The target was a bacterial lipoyl-binding domain-containing protein, or possibly one domain of it, and the binder was an antibody Fv made of a VH and a VL chain.

Target sequence: MKVVDLTIPDIGDADSIELIQWNFKEGETFAEGDEICDLVTDKATFSLEAPSAGVIQKILIPAKSKVEIGQKAAILEIQEDA

Starting design: VH: EVKLVESGGGLVKPGGSLKLSCAASGFTISKYFMSWVRQTPEKRLEWVATIVSSDGKSYSLDSVKGRFTFFRDNARNTLYLQMSSLRSEDTAMYFCSRMGRDLSLDYWGQGTLVTVSS VL: DVLMTQTPLSLPVGLGDQASISCRSSQSLVRSNGTNRLEWYLQKPGQSPKLLIYKASDRFSGVPDRFSGSGSGTDFTLKISRVEAEDLGVYYCFQTYQQPYTFGGGTKLEIK

The two are predicted to dock like this:
């Protein structure tokens, strides 16, 4: 297991980004590819997907918050390697 | 080659205690979620717990909370299940298993039998 | 808790026949990305369970293509296109959508 930051990705040409909701609570387990949280921009909606099986250690940004590229949204603990 | 070997099962009276071990080889146990699954005499399978972190954080059936403690020894690459206040309904074959990226139980040990009887 | 119901409880077949096993969940197992947290396991006599299918339809490594999984949401099916003697045993469905994770009651595949 390793600890990683879930960060807001560079989504190109968007004026604003909002984190709409979390799809897992702190301590809930997720599988690879699960949508951990949902974002909306002025252009589209999308989700941040889990890179592996893991758990949310801590949520840093509450739902319905404006966010910026590179901002840390959560601390995850995920399975290493594949 | 991934291998899991459970041990420590036996006959114990109600209210008793027992410690199970799961020795892993072919992978590093601290890199994966690990689970305990039990099979009753009626052949029903029941997920018991998943151990999610190196510090021993786990999620388990409510019926075993406060009675079962889950932990691992990374130096020995071994998972442990400490059982206490055992009940007749805890009688089962106990398996450890590794969880894959999709939370699937991709490798299982052979099991160790726990019998709780007067 | 998610209740998993398998039918039939016992399925006698002839070698070479097609077999079909049903699993129904008390609530949807589909995630927002469209994947189903539903798995199939086979326990051969005297052995531990082994993973066959994950995400409802994906075969695990080394599983023959005569095994196929289908379904979504609450209704799932495992099919064996041509039963071989090595396929005999008890089949279990399993969900990892919501803790506590739960198994179906099992379906015993046996010779007529």
């Amino acid at each position: 297991m390793k600890v990683v930051d879930l960060t807001i990705p560079d989504i190109g040409d968007a004026d604003s980004i909002e984190l709409i909701q979390w799809n897992f609570k702190e301590g809930e387990t997720f599988a690879e590819g699960d949508e951990i949280c949902d974002l909306v921009t002025d252009k589209a909606t999308f989700s941040l997907e889990a890179p592996s099986a893991g758990v949310i250690q801590k949520i840093l940004i509450p739902a319905k918050s404006k966010v910026e590229i590179g901002q840390k949204a959560a601390i995850l603990e995920i399975q290493e390697d594949a | 080659e991934v291998k899991l070997v459970e041990s420590g099962g036996g006959l114990v009276k109600p209210g008793g205690s027992l410690k199970l071990s799961c020795a892993a080889s072919g992978f590093t146990i601290s890199k994966y979620f690990m689970s305990w699954v039990r099979q009753t005499p009626e052949k029903r399978l029941e997920w018991v717990a998943t151990i999610v972190s190196s510090d021993g954080k786990s999620y388990s059936l409510d019926s075993v909370k406060g009675r079962f403690t889950f932990f691992r020894d990374n130096a020995r690459n071994t998972l442990y299940l400490q059982m206490s206040s055992l009940r007749s309904e805890d009688t089962a074959m106990y398996f450890c298993s590794r969880m894959g990226r999709d939370l699937s139980l991709d490798y299982w040990g052979q099991g160790t039998l726990v019998t709780v009887s007067s | 808790d998610v209740l998993m119901t398998q039918t039939p409880l016992s399925l006698p077949v002839g070698l070479g026949d097609q077999a079909s096993i049903s699993c129904r969940s008390s609530q949807s197992l589909v995630r927002s990305n469209g994947t189903n947290r539903l798995e199939w396991y086979l326990q051969k006599p005297g052995q531990s369970p082994k993973l066959l299918i994950y995400k409802a339809s994906d075969r695990f490594s080394g599983v023959p293509d005569r095994f196929s999984g289908s379904g979504s949401g609450t209704d799932f099916t495992l099919k064996i296109s041509r039963v071989e003697a090595e396929d005999l045993g008890v089949y279990y469905c399993f969900q990892t959508y919501q803790q506590p994770y739960t198994f179906g009651g099992g379906t015993k595949l046996e010779i007529k």

The site combined strands and loops: target residues F24, G27, T29 through E35, P51 through V55, and the two ends of the chain, M1 and most of E77 through A82. Numbering runs sequentially along each chain, with no antibody scheme applied, and binder residues carry a VH or VL label. All structures and binding outcomes described here were computed, not measured.

The first trial made the substitution VH V52->L in CDR-H2, and its predicted effect was weaker binding. The valine had only grazed target M1, T29 and E77, and the leucine just as lightly brushed M1, V55 and E77. The extra bulk bought no firm packing, though these faint contacts did not explain the drop. The starting sequence remained the working design.

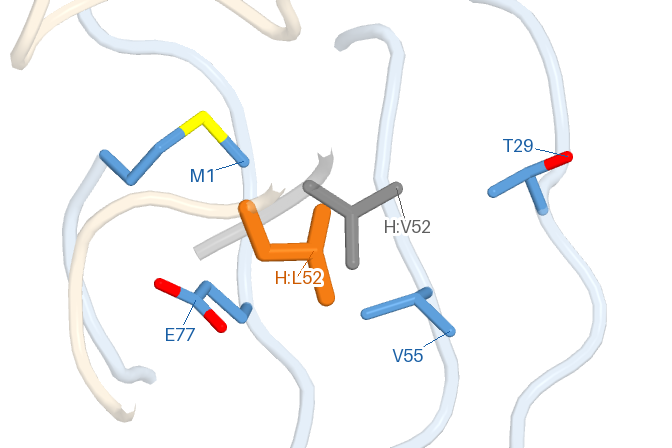
VH V52->L, with the old side chain in gray, the new one in orange, and target M1, T29, V55 and E77 in blue. Each close-up shows one of several predicted models, with close polar atoms joined by dashes; the discussion ignores those that don't recur across predictions.

Incorporating VH F33->S in CDR-H1 was predicted to reduce affinity sharply. The phenylalanine ring had rested against target M1, T29, A53 and G54, spanning residues far apart in sequence. With serine, the complex could not be modelled with confidence. A small polar side chain presumably could not cover this largely nonpolar patch, and the phenylalanine stayed.

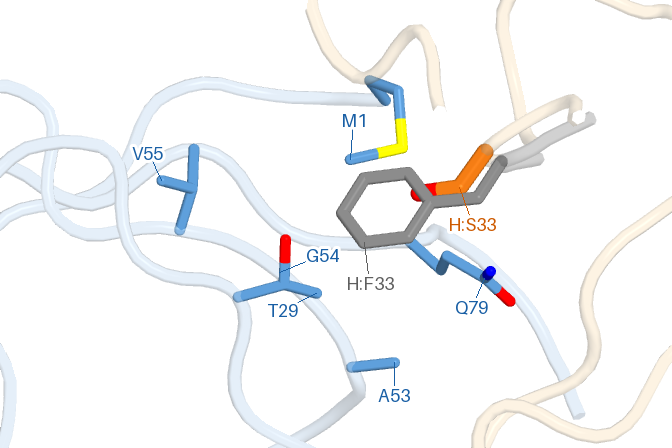
VH F33->S beside target M1, T29, A53, G54, V55 and Q79.

The VL Y101->N variant, in CDR-L3, was expected to leave the antibody about as able to bind as before. The tyrosine had hydrogen-bonded to target T29, whereas asparagine made no lasting contact. Elsewhere, VH L103 gained packing against T29, while VL R31 lost its packing against D34 and VL R37 against A31. The tyrosine's bond seemed dispensable, or was offset by the rearrangement. The substitution was not kept.

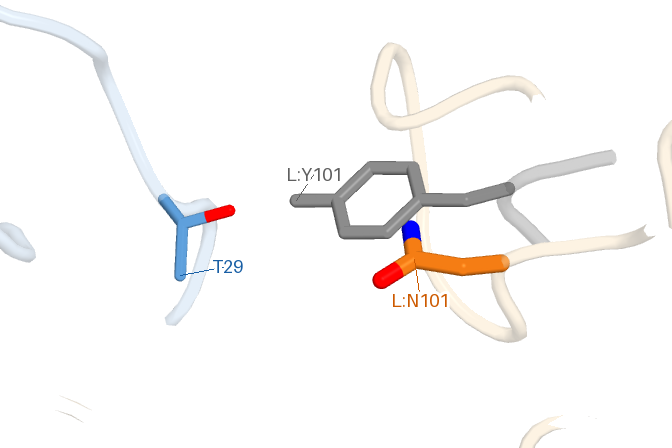
VL Y101->N next to target T29.

The short version for VH F33->N together with VH Y59->F: much worse predicted binding. No reliable placement on the target emerged. Asparagine removed the ring from the patch around target A53 and G54, and phenylalanine in CDR-H2 lacked the hydroxyl with which tyrosine had bonded to the backbone of target G27. The effects could not be separated, although the earlier serine result suggested that losing the VH F33 ring could have been enough. Both were dropped.

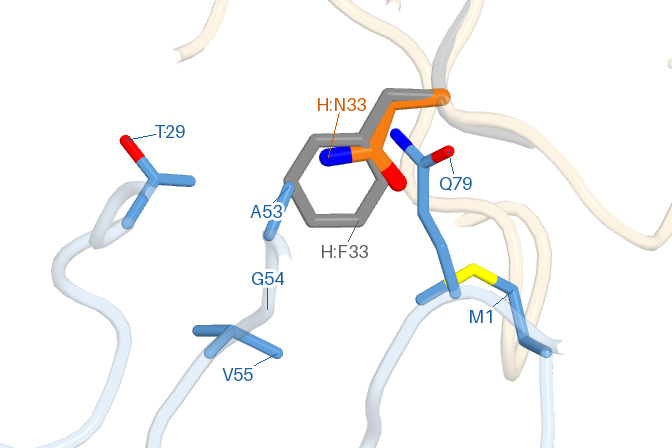
VH F33->N, laid onto the earlier design's pose, with target M1, T29, A53, G54, V55 and Q79.

The next trial paired VH Y59->R with VL Y97->F in CDR-L3, and the predicted effect was stronger binding. The arginine only skimmed target G27, giving up the tyrosine's packing and hydrogen bond, and VL position 97 had no steady contact before or after. The gains appeared elsewhere: the backbones of VH F33 and VH G100 hydrogen-bonded to target Q79, and VH S54 bonded to E77. Added positive charge may have suited this acidic target, or the Fv may have settled differently, but neither substitution could be credited alone. Both entered the working design.

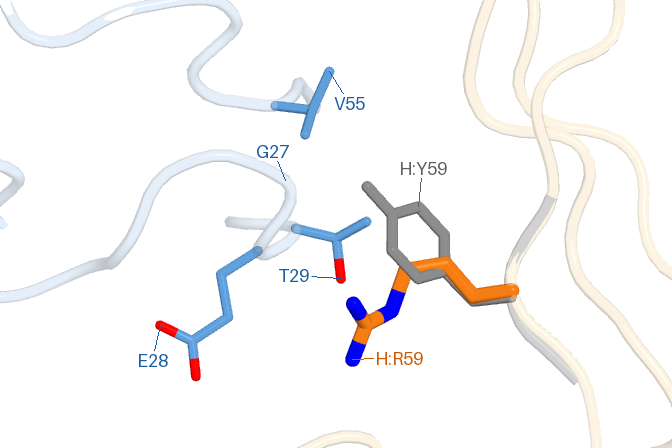
VH Y59->R near target G27, E28, T29 and V55.

Incorporating VH R101->Y in CDR-H3 cut predicted affinity substantially. The arginine had formed salt bridges with target E32 and D81. Tyrosine kept the backbone hydrogen bond and packing with E32, and even added packing against Q79 and a bond to the E80 backbone. But the salt bridges vanished, as did the bonds from VH F33 and VH G100 to Q79. Neutral contacts apparently could not replace a positive charge between carboxylates, so the arginine was retained.

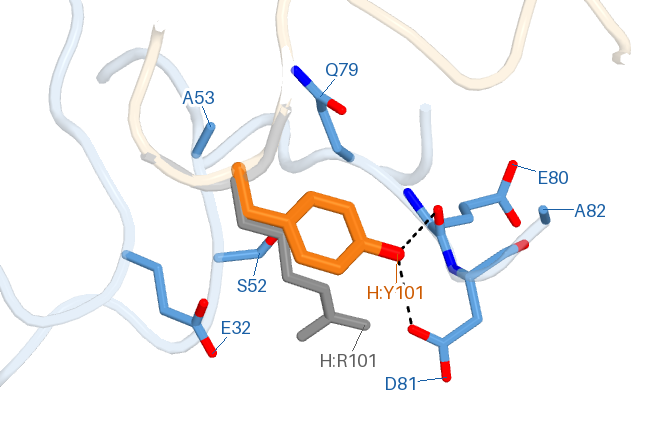
VH R101->Y among target E32, S52, Q79, E80 and D81.

The VH S30->T variant, in CDR-H1, was predicted to be less able to bind. Both residues made the same backbone-to-backbone hydrogen bond with target M1, so the local contact offered no explanation. The backbone bonds from VH F33 and VH G100 to Q79 were lost, hinting that the extra methyl group nudged the loops. The working design kept its serine.

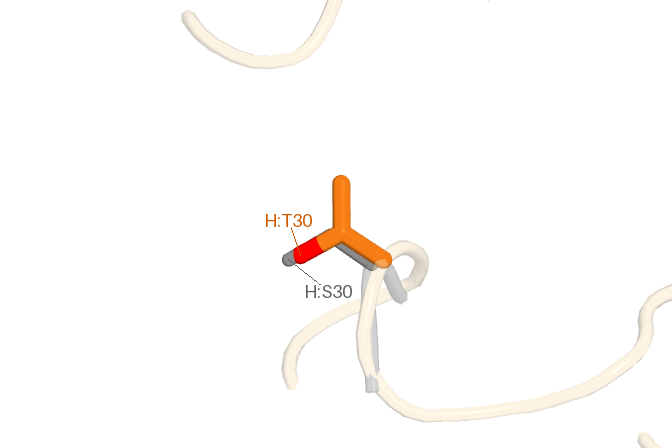
VH S30->T, with no target residue close enough to be drawn.

For VL R31->N in CDR-L1, the short version was far worse predicted binding. The arginine had lain against target F24 and D34 and formed a salt bridge with D34. The shorter, neutral asparagine managed only a hydrogen bond to D34. VL R37 gained a bond to the E32 backbone, while VH F33 lost its bond to Q79. Arginine's reach and charge probably both mattered, and the substitution was discarded.

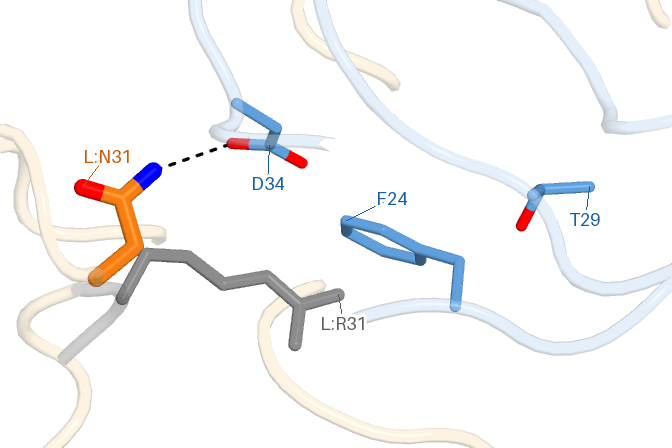
VL R31->N facing target F24, T29 and D34.

The expected effect of VL R37->D, in the same loop, was much weaker binding. The arginine had made only glancing contact with target A31, E32 and D34, yet the aspartate variant had no dependable modelled pose. Reversing the charge beside those acidic residues plausibly turned attraction into repulsion, since charges can interact without close packing. The arginine stayed.

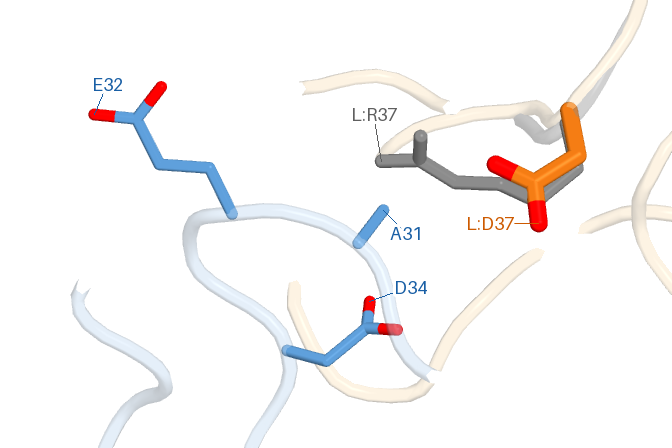
VL R37->D near target A31, E32 and D34.

Incorporating VL N33->Q, also in CDR-L1, was expected to reduce affinity. The asparagine had hydrogen-bonded to the backbone of target G33 and packed against E35. Glutamine, longer by a methylene group, kept the bond but lost the packing, suggesting a poorer fit. Farther away, VL R37 picked up a bond to the E32 backbone and VH F33 lost its bond to Q79. The working design was unchanged.

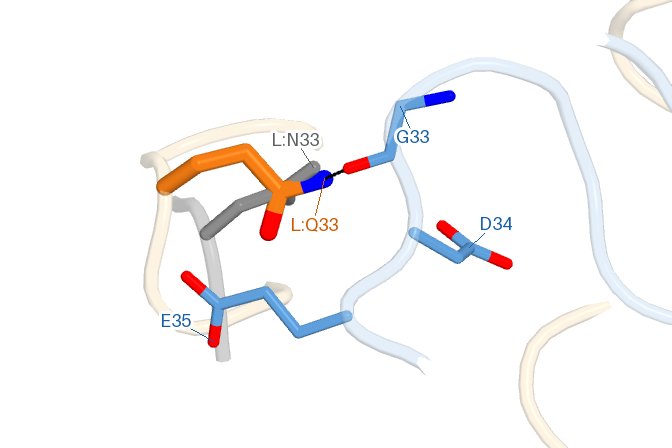
VL N33->Q alongside target G33, D34 and E35.

The VL N33->D variant was predicted to leave the antibody far less able to bind. Its position on the target was too uncertain to assign contacts. Aspartate is nearly the same shape as asparagine, but it is negatively charged and lacks the amide's hydrogen-bond donor. It probably could not bond to target G33 in the same way and was repelled by D34 and E35. It was not carried forward.

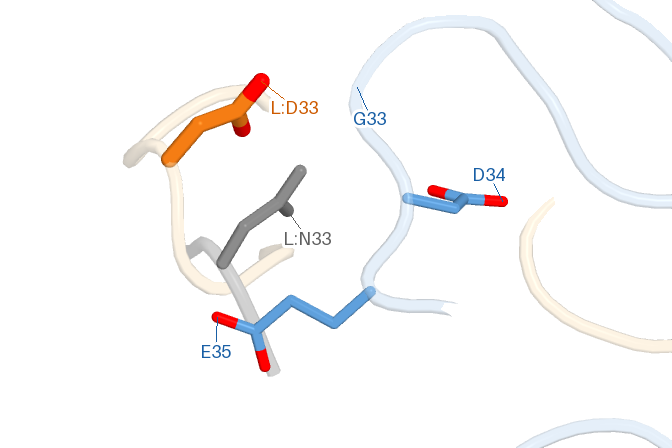
VL N33->D alongside target G33, D34 and E35.

In short, VH L103->Y in CDR-H3 meant much worse predicted binding. The leucine had nestled against target F30 and A31, and with tyrosine no convincing arrangement of the complex was found. A longer, rigid ring with a polar tip may have been too much for a space that suited a compact aliphatic side chain. The leucine was kept.

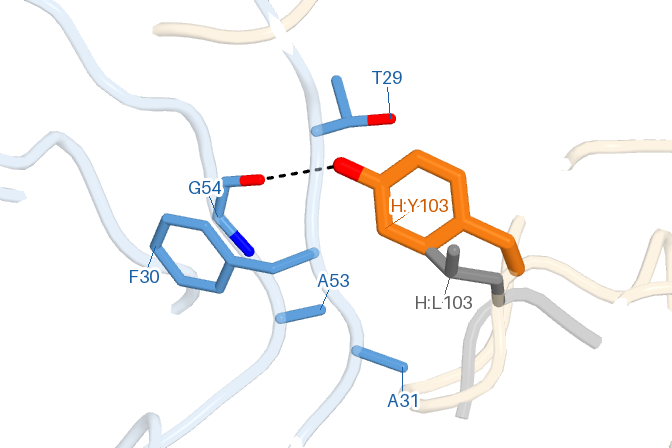
VH L103->Y with target T29, F30, A31, A53 and G54.

For VH D102->Q, next door in CDR-H3, the predicted effect was stronger binding. The aspartate had held a negative charge close to target E32. Glutamine removed that charge and made a hydrogen bond to the E32 backbone, so a single substitution appeared to exchange a repulsion for an attraction. It joined the working design.

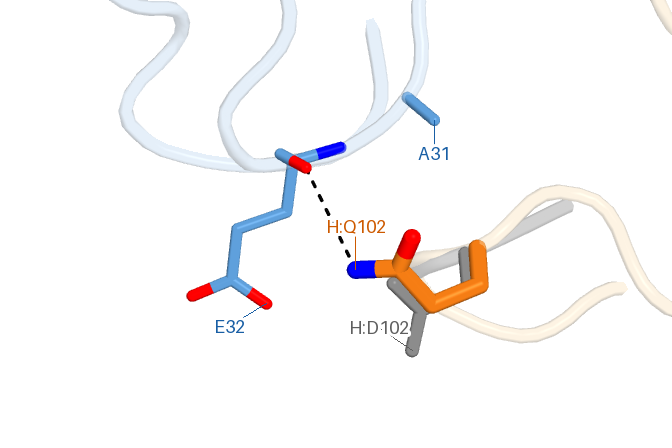
VH D102->Q beside target A31 and E32.

Incorporating VH Y32->L in CDR-H1 was predicted to boost affinity. The tyrosine had packed against target Q79, while leucine reached both Q79 and A82. Its neighbours gained too: VH K31 formed a backbone-to-backbone hydrogen bond with M1, and VH F33 packed against Q79. The smaller side chain may have let the loop sit closer to the target's chain ends. This substitution was also carried forward.

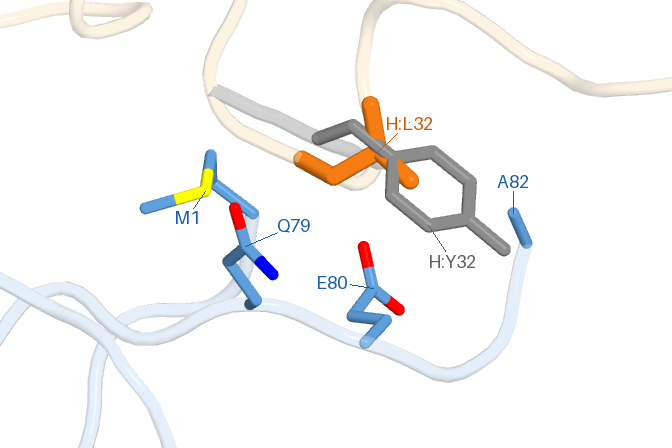
VH Y32->L near target M1, Q79, E80 and A82.

The variant combining VH L32->I with VL N33->S was expected to bind about as well as the working design. Isoleucine preserved the packing against target Q79 and A82, while serine kept contact with E35 but lost the bond to G33. VH F27 gained packing against A82, and the bonds from VH K31 to M1 and from VH F33 to Q79 disappeared. Each substitution may have been harmless, or their effects may have cancelled. Neither was adopted.

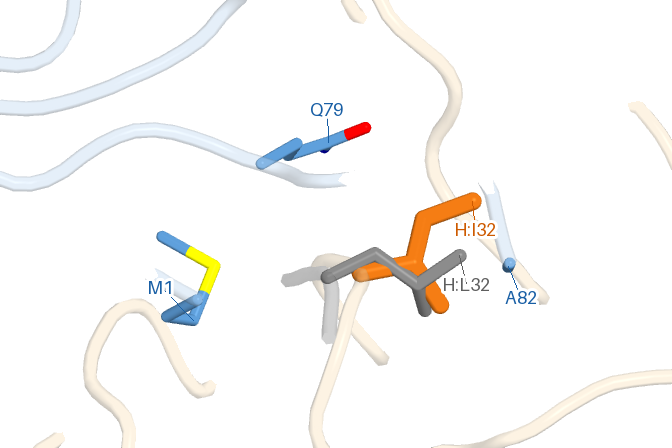
VH L32->I near target M1, Q79 and A82.

The best design overall carried VH Y32->L, VH Y59->R, VH D102->Q and VL Y97->F. It was predicted to bind far better than the starting design, and its interface was modelled with confidence.

Final design: VH: EVKLVESGGGLVKPGGSLKLSCAASGFTISKLFMSWVRQTPEKRLEWVATIVSSDGKSRSLDSVKGRFTFFRDNARNTLYLQMSSLRSEDTAMYFCSRMGRQLSLDYWGQGTLVTVSS VL: DVLMTQTPLSLPVGLGDQASISCRSSQSLVRSNGTNRLEWYLQKPGQSPKLLIYKASDRFSGVPDRFSGSGSGTDFTLKISRVEAEDLGVYYCFQTFQQPYTFGGGTKLEIK

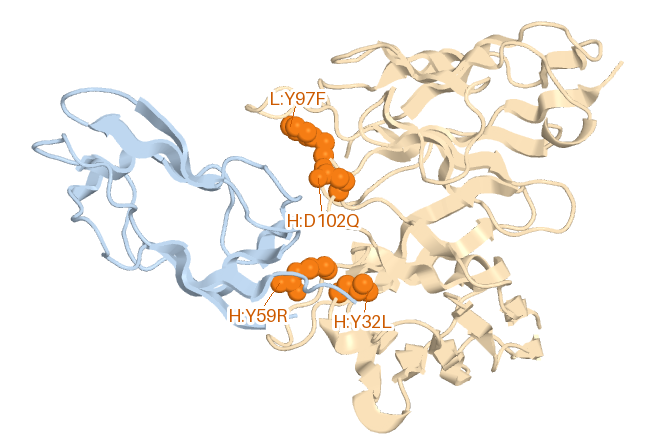
The whole final complex, with the target in pale blue, the binder in pale orange, and side chains that differ from the start as orange spheres.

The predictions favored a binder that combined well-fitted nonpolar side chains with positive charge. The main packing came from the aromatic VH F33, against target M1, T29, A53, G54 and Q79, and from the aliphatic VH L103, against T29, F30 and A31. A medium-sized aliphatic residue at VH position 32 suited Q79 and A82. Arginine was favored at VH position 101, facing E32 and D81, and at VL position 31, facing F24 and D34.

Around these anchors, the predictions favored neutral hydrogen-bonding side chains for the target's backbone, with VH Q102 at E32 and VL N33 at G33. VH R59 bonded to the G27 backbone in the final model, though its benefit was seen only together with VL F97. The changes to avoid were small polar residues at VH position 33, the added bulk tried at VH positions 30, 52 and 103 and VL position 33, loss of the salt-bridging arginines, and negative charge near the target's acidic stretch from E32 to E35.